The target is a cupin from Pseudomonadota: MLLPHITTDEHGHSLLGEVDLNMEPLGGFGGRDATYFRRIQAATQDVEYWRIGHALPGHFVDFAPTGASTFFAVFSGQMHMTVSNGESVQLARGDMMLAQDIAGQGHMTRFIGQEPCTYLMITMPGGFK

The starting design is a minibinder of 63 residues: MTFKDLKNIDKLSKESLKLRIKILIKIYKESAEEGDSPYAIKFRERIAFRIDILIEAYKKKKN

Predicted complex (target, then binder):
Amino acid sequence: MLLPHITTDEHGHSLLGEVDLNMEPLGGFGGRDATYFRRIQAATQDVEYWRIGHALPGHFVDFAPTGASTFFAVFSGQMHMTVSNGESVQLARGDMMLAQDIAGQGHMTRFIGQEPCTYLMITMPGGFK
Amino acid sequence: MTFKDLKNIDKLSKESLKLRIKILIKIYKESAEEGDSPYAIKFRERIAFRIDILIEAYKKKKN
Repeated sequence: MLLPHITTDEHGHSLLGEVDLNMEPLGGFGGRDATYFRRIQAATQDVEYWRIGHALPGHFVDFAPTGASTFFAVFSGQMHMTVSNGESVQLARGDMMLAQDIAGQGHMTRFIGQEPCTYLMITMPGGFK
Repeated sequence: MTFKDLKNIDKLSKESLKLRIKILIKIYKESAEEGDSPYAIKFRERIAFRIDILIEAYKKKKN
């Protein structure tokens, strides 16, 4: 499963690309038989904390780094992210992305449309596996 | 606009300022294509203010 991915280059510029979650059959979990879980595919990550965000349309966060590897999932509304070279990704209901621009210029986030954006934000200070 | 945003402008090179101005103008135009809700109009006012500040910084910045 490919997600939008933001990284930082050697010059401190944020870059937009893609990352593979490497979805694998859920198995060997809790000592259970892997055959029992083969119908579930999963990507598993260590988490520091998570947050439900609720942002009104027109709000924005100017260019800033994330501080930690951060996963976003949108439940409603629209989130728009722009990187240093002007490339962008727009996220709506059901969309996900990974931000790893932990230093440098970072990216700009704006909330667009006419509906509030409700989203999940998860920090992963150990990075992304 | 926050005080934090204003403080960081001095750290940008002249080339980075030029690029940031171009990108904010693009974002302004994208917002205009989305329509003129009260939210979008206020967003564009804030972006235009930032563009003006960045243009003044660009003019003062040595190469």

The site is a patch of the target's strands and adjoining loops. It offers the hydrophobic side chains of Phe60, Phe63 and Met108, the charges of Asp62 and Arg110, polar groups at His13 and Gln105, and a stretch running from Thr82 to Gly86. The binder faces it with two helices. Every structure and outcome here is computed rather than measured, so treat the effects on binding as informed guesses.

## Trial 1: Position 19

What does L19Q do in the binder's first helix? It leaves the ranking about where it was. Leu19 only grazes the target's Ser84, and glutamine brushes Ser84 and Asn85 just as lightly. With so little contact, there is probably little to gain or lose.

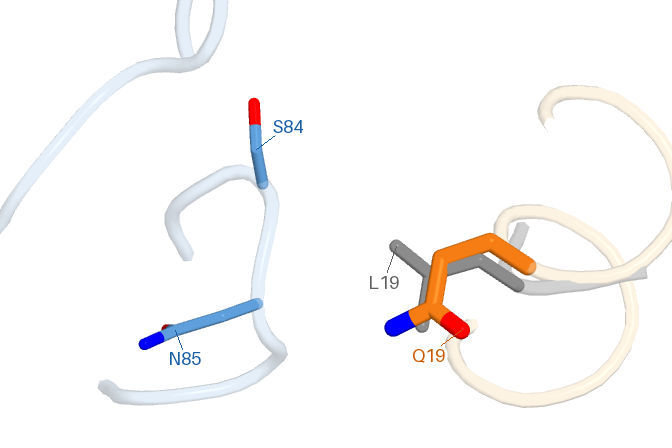
L19Q beside the target's Ser84 and Asn85, with the old side chain in gray, the new one in orange and target residues in blue. Throughout, dashed lines are the polar contacts of just the one model drawn; the discussion ignores those that don't recur across predictions.

## Trial 2: Position 20

Can lysine stand in for arginine, as in R20K? The design ranks worse. Arg20 lies against the target's Phe63 and hydrogen-bonds to Gln105. Lysine keeps the charge but has a different shape and reach. Its placement is too uncertain to say what it touches, so the cause remains open.

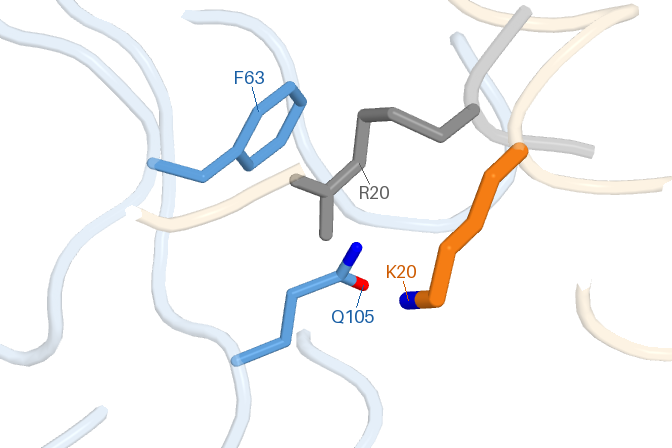
R20K with the target's Phe63 and Gln105.

## Trial 3: Position 27

How does I27L fare? Predicted binding is essentially unchanged. Ile27, in the first helix, rests against the target's Thr82 and Arg110, while leucine trades Thr82 for Met108. Elsewhere, binder Lys26 loses its hydrogen bond to the target's Gly86 backbone, binder Glu34 its salt bridge to Arg110, and binder Phe43 its contact with Met108. The contacts do not explain why these losses cost so little.

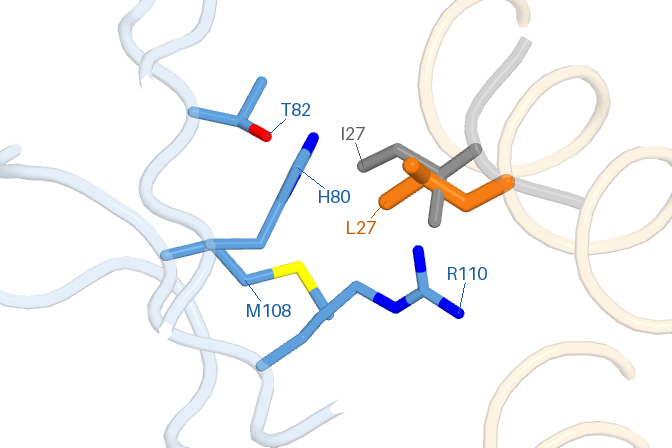
I27L among the target's His80, Thr82, Met108 and Arg110.

## Trial 4: Positions 27 and 39

And what about I27L+Y39A? The pair ranks level with the starting design. Leu27 now leans on the target's Met108 in place of Thr82 and Arg110. In the second helix, Ala39 still meets the target's Pro57, as Tyr39 does, which suggests that the large ring is dispensable.

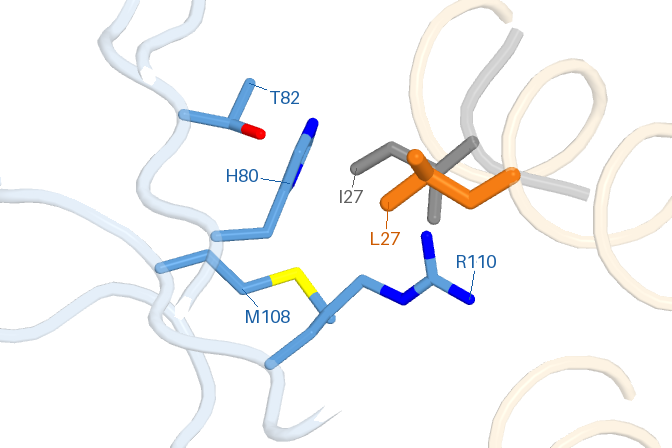
I27L near the target's His80, Thr82, Met108 and Arg110.

## Trial 5: Positions 23 and 24

What comes of changing neighbors in the first helix with I23V+L24Y? This is predicted to boost binding, and it becomes the working design.

Valine, though smaller, keeps Ile23's contacts with the target's Phe63, Asn85 and Gly86. Leu24 hardly reaches the target's Met108, whereas Tyr24 sits against Phe63 and hydrogen-bonds to Asp62. Tyrosine suits such a spot, offering a ring to an aromatic neighbor and a hydroxyl to an acidic one. Binder Lys26 also settles against Gly86, while binder Ile27 lets go of Arg110. Tyrosine looks the likelier source of the gain, but neither substitution is tested alone.

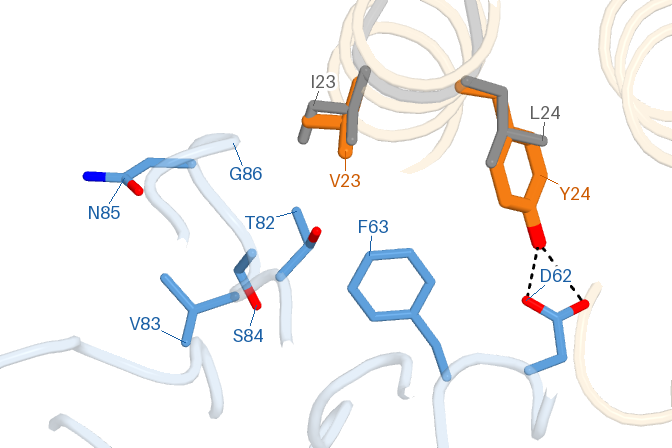
I23V+L24Y with the target's Asp62, Phe63 and the stretch from Thr82 to Gly86.

## Trial 6: Position 47

How does the second helix take I47E? The substitution is predicted to diminish binding. Ile47 presses against the target's Phe60, but glutamate gives that up and only skims Met108. A carboxylate prefers water to a hydrophobic surface, so both the lost packing and the misplaced charge may count against it.

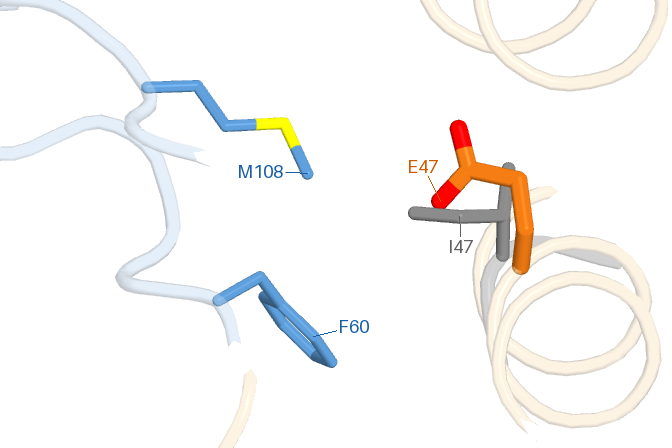
I47E beside the target's Phe60 and Met108.

## Trial 7: Position 46

What happens one residue earlier, with R46I? The ranking holds steady. Arginine and isoleucine both lie against the target's Phe60, so the position seems to supply packing more than charge. Binder Lys26 loses its packing against the target's Gly86 at no evident cost. Arg46 stays.

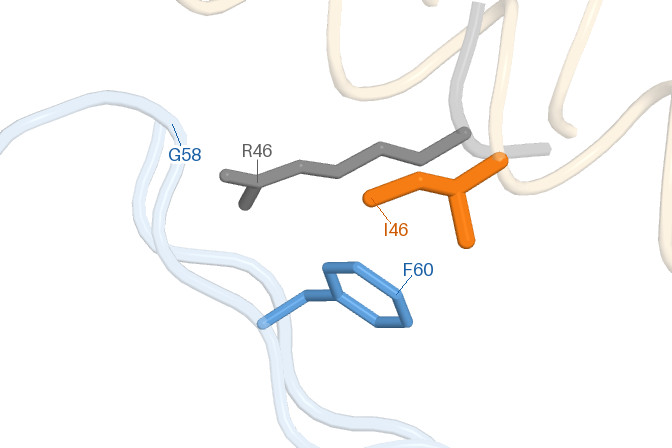
R46I with the target's Gly58 and Phe60.

## Trial 8: Positions 19 and 50

Where does L19R+R50W land? It ranks far worse than the working design. Arg50, in the second helix, rests on the target's Phe60 and forms a salt bridge with Asp62. Tryptophan keeps neither interaction and merely brushes Asp62. Arg19 stays marginal, near the target's His13 and Ser84, and binder Arg20 slips off Phe63. The lost interactions at position 50 are the natural suspects, although the two substitutions cannot be separated here.

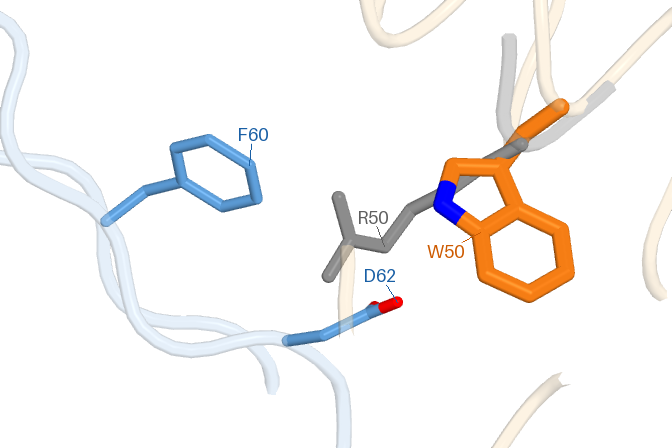
R50W beside the target's Phe60 and Asp62.

## Trial 9: Position 31

Does S31N change anything? Very little, as far as predicted binding goes. Ser31, in the first helix, just reaches the target's Arg110, and asparagine finds no lasting partner. Binder Ile27 regains Arg110 as binder Glu34 loses its salt bridge to it, and binder Lys26 eases away from Gly86. This edge of the interface appears able to rearrange cheaply.

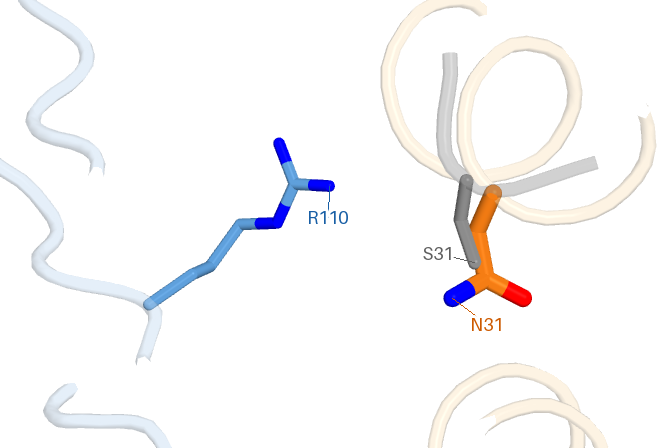
S31N near the target's Arg110.

## Trial 10: Position 20 again

What if the arginine gives way to a hydrophobic residue, in R20L? The design ranks about the same, and Arg20 is kept. Leucine loses the contact with the target's Phe63 and the hydrogen bond to Gln105, which it now only grazes. Binder Ile27 picks up Phe63, perhaps compensating. Position 20 evidently can do without the charge and the hydrogen bond, so the lysine result is not simply a matter of a missing bond.

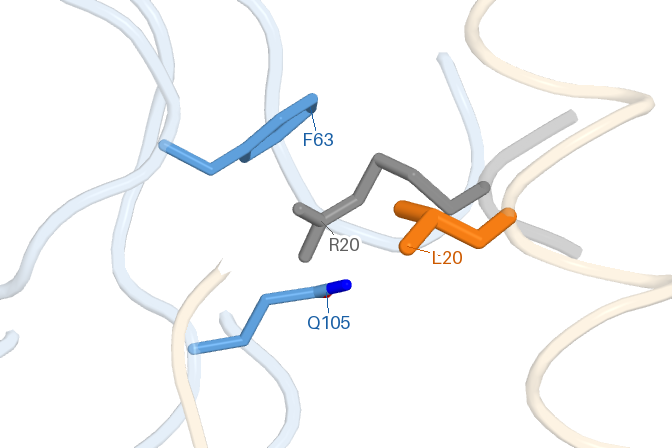
R20L with the target's Phe63 and Gln105.

## Trial 11: Positions 20 and 24

How does R20L+Y24L compare? It is predicted to diminish binding sharply. Leu20 again only grazes the target's Gln105, and binder Ile27 again reaches Phe63. Leu24, however, lacks the tyrosine's hydrogen bond to the target's Asp62 and makes only glancing contact with Phe63 and Met108. Since R20L alone is neutral, this comparison singles out Tyr24 as important, at least when Arg20 is absent.

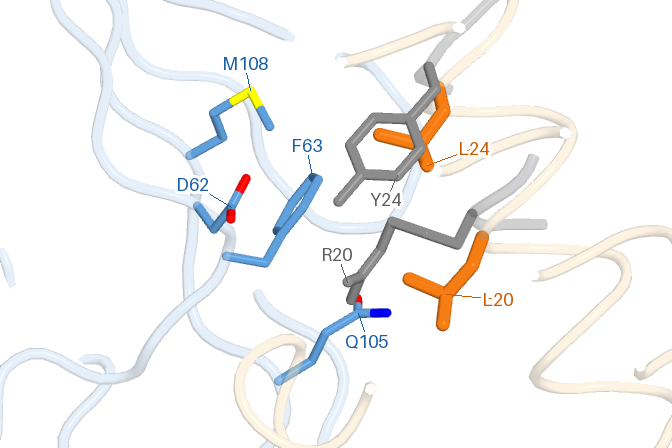
R20L+Y24L among the target's Asp62, Phe63, Gln105 and Met108.

## Trial 12: Positions 19 and 20

What is the effect of L19E+R20L? The ranking hardly moves. Glu19 drops Leu19's faint contacts with the target's Ser84 and Asn85, and Leu20 again remains at the fringe of Gln105. Binder Tyr24 adds packing against the target's Asp62, and binder Ile27 against Phe63. Having accepted both glutamine and glutamate, position 19 looks tolerant.

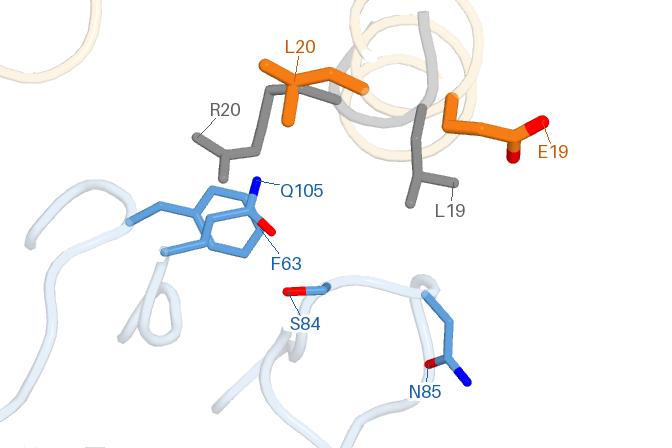
L19E+R20L near the target's Phe63, Ser84, Asn85 and Gln105.

## Trial 13: Position 16

What does S16D do near the start of the first helix? It ranks better and joins the working design. Ser16 hydrogen-bonds to the target's Gln105. Aspartate keeps that link while also hydrogen-bonding to the target's His13 and nestling against it. A carboxylate can accept hydrogen bonds from both an amide and a histidine ring, and that bridging plausibly explains the gain, despite looser packing between binder Lys26 and the target's Gly86.

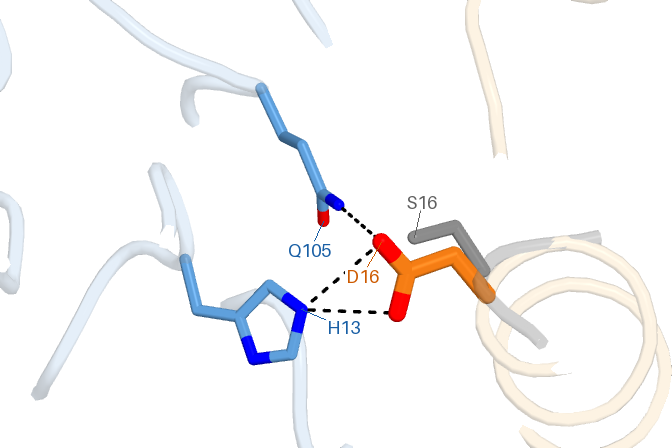
S16D with the target's His13 and Gln105.

## Trial 14: Positions 5 and 39

How does the design respond to D5V+Y39A? The pair is predicted to boost binding, and both substitutions are carried forward.

Asp5, in a binder loop, lies just within reach of the target's Asp62, while valine has no persistent contact. Ala39 exchanges the tyrosine's packing against the target's Pro57 for a light touch on Pro57 and Gly58. Binder Lys26 returns to Gly86, and binder Arg50 loses some packing against Asp62 but keeps the salt bridge. Relief of repulsion between the aspartates is a reasonable guess. Still, neither substitution is tried alone, and the contacts offer no clear explanation.

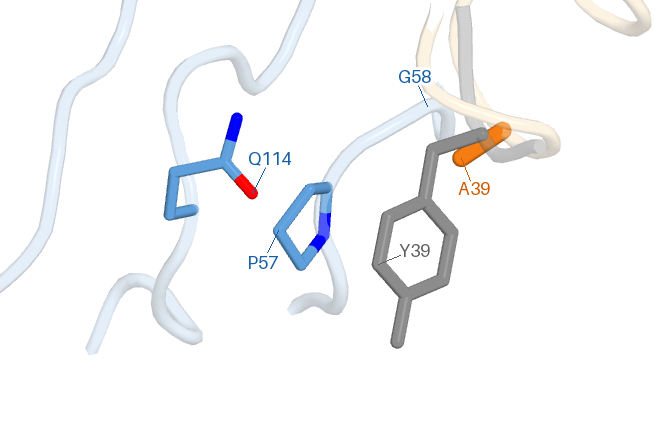
Y39A near the target's Pro57, Gly58 and Gln114.

## Trial 15: Position 16 again

Does a longer acid matter, as in D16E? The two designs rank about equally, so Asp16 remains. Glutamate keeps the hydrogen bond and packing with the target's His13 but loses the bond to Gln105, and binder Leu12 also comes away from Gln105. This suggests that engaging His13 is the more valuable part of the acid's role.

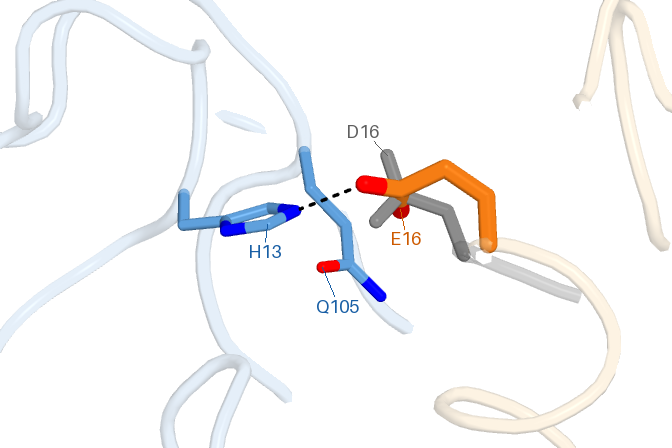
D16E beside the target's His13 and Gln105.

## Trial 16: Positions 16 and 23

What follows from D16Y+V23S? Predicted binding is greatly diminished. Tyr16 lies against the target's His13 and Gln105, but trades the aspartate's hydrogen bonds to them for one to the His11 backbone. Ser23 still meets the target's Phe63, and swaps valine's packing against Asn85 and Gly86 for hydrogen bonds to the backbone of Ser84 and Gly86.

Binder Leu19 gains the target's His13 and Ser84, and binder Ile27 gains Phe63, while binder Leu12 and Arg20 lose their links to Gln105. The new contacts apparently fail to replace the acid and the hydrophobic packing, and either substitution could be responsible.

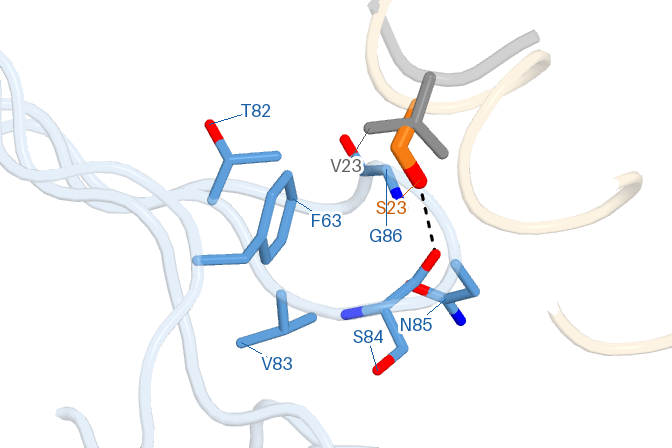
V23S with the target's Phe63 and the stretch from Thr82 to Gly86.

## Trial 17: Positions 24 and 46

How does Y24L+R46F turn out? It ranks worse. Leu24 again forfeits the hydrogen bond to the target's Asp62 and only skims Phe63 and Met108. Phe46 keeps the arginine's contact with the target's Phe60 and adds Asp62. Meanwhile, binder Ile47 loses Phe60, binder Glu30 its salt bridge to Arg110, and binder Lys26 its packing against Gly86. The drop fits the earlier cost of removing Tyr24, though Phe46 may contribute too.

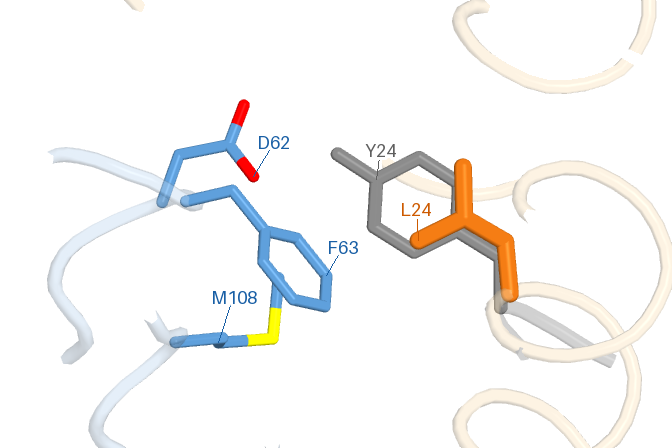
Y24L among the target's Asp62, Phe63 and Met108.

## Trial 18: Position 50

What does R50Q do by itself? It is predicted to diminish binding. Glutamine is shorter than arginine and uncharged, so it cannot form the salt bridge to the target's Asp62, and it makes only slight contact with Asp62 and Phe60. Tryptophan loses the same interactions, which supports the inference that this position needs both reach and positive charge.

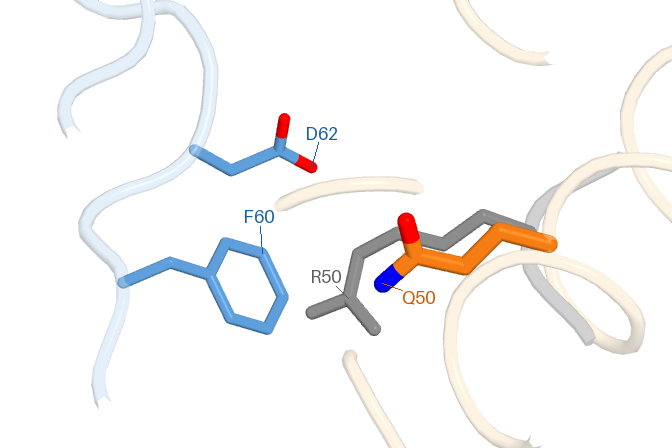
R50Q with the target's Phe60 and Asp62.

## Trial 19: Positions 20 and 43

What is the result of R20L+F43W? The design ranks much worse. Leu20 keeps contact with the target's Phe63 but lacks the hydrogen bond to Gln105. Phe43, in the second helix, fits against the target's Phe60, Met108 and Arg110, and the bulkier tryptophan gives up Met108 for Gly58.

Binder Val5 gains the target's Phe63, but binder Leu12 and Asp16 lose their links to Gln105, and binder Glu30 its salt bridge to Arg110. An oversized ring may be shifting the whole interface. However, R20L was neutral only in an earlier working design, so the cost cannot be assigned to tryptophan alone.

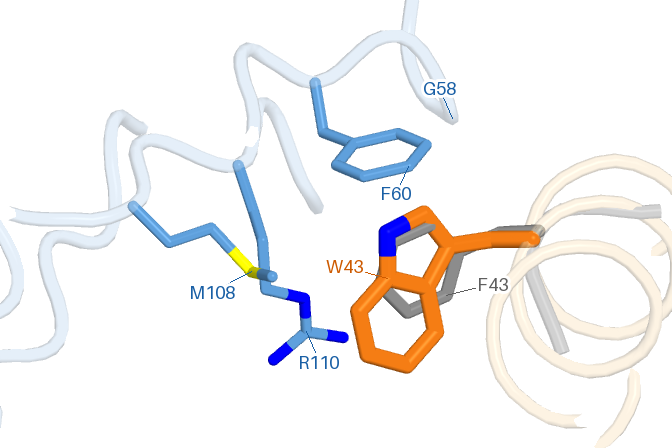
F43W among the target's Gly58, Phe60, Met108 and Arg110.

## What this target wants

The best design overall is the working design from trial 14, carrying D5V+S16D+I23V+L24Y+Y39A. It ranks far better than the start, and its interface is predicted with confidence.

Its sequence is: MTFKVLKNIDKLSKEDLKLRIKVYIKIYKESAEEGDSPAAIKFRERIAFRIDILIEAYKKKKN

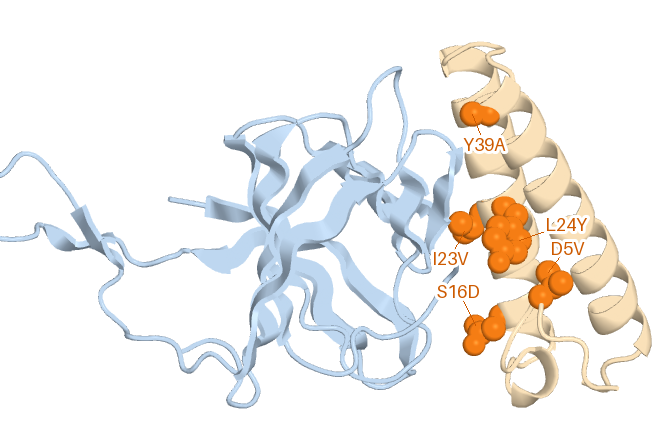
The final complex, with the target in pale blue, the binder in pale orange and the side chains that differ from the start as orange spheres.

The predictions favor a binder that covers the target's Phe60 and Phe63 while pairing with the polar groups beside them. Around Phe63, that means tyrosine at binder position 24, which also hydrogen-bonds to the target's Asp62, and a compact hydrophobic residue such as valine at 23. Around Phe60, it means phenylalanine at binder position 43, a hydrophobic residue at 47, and arginine at 50 for the salt bridge to Asp62. An acid at binder position 16, either aspartate or glutamate, engages the target's His13.

There is more latitude elsewhere in the binder. Position 20 takes arginine or, with Tyr24 present, leucine in the earlier design. Position 27 takes isoleucine or leucine, 46 takes arginine or isoleucine, and 19, 31 and 39 tolerate change. Binder Glu30 and Glu34 form salt bridges with the target's Arg110, though the Glu34 bridge can go at little predicted cost.

The predictions argue against lysine at binder position 20, leucine at 24, glutamate at 47 and glutamine at 50. Tryptophan at 43 or 50, arginine at 19, phenylalanine at 46, tyrosine at 16 and serine at 23 also call for caution, although each appears only as part of a pair that ranks worse.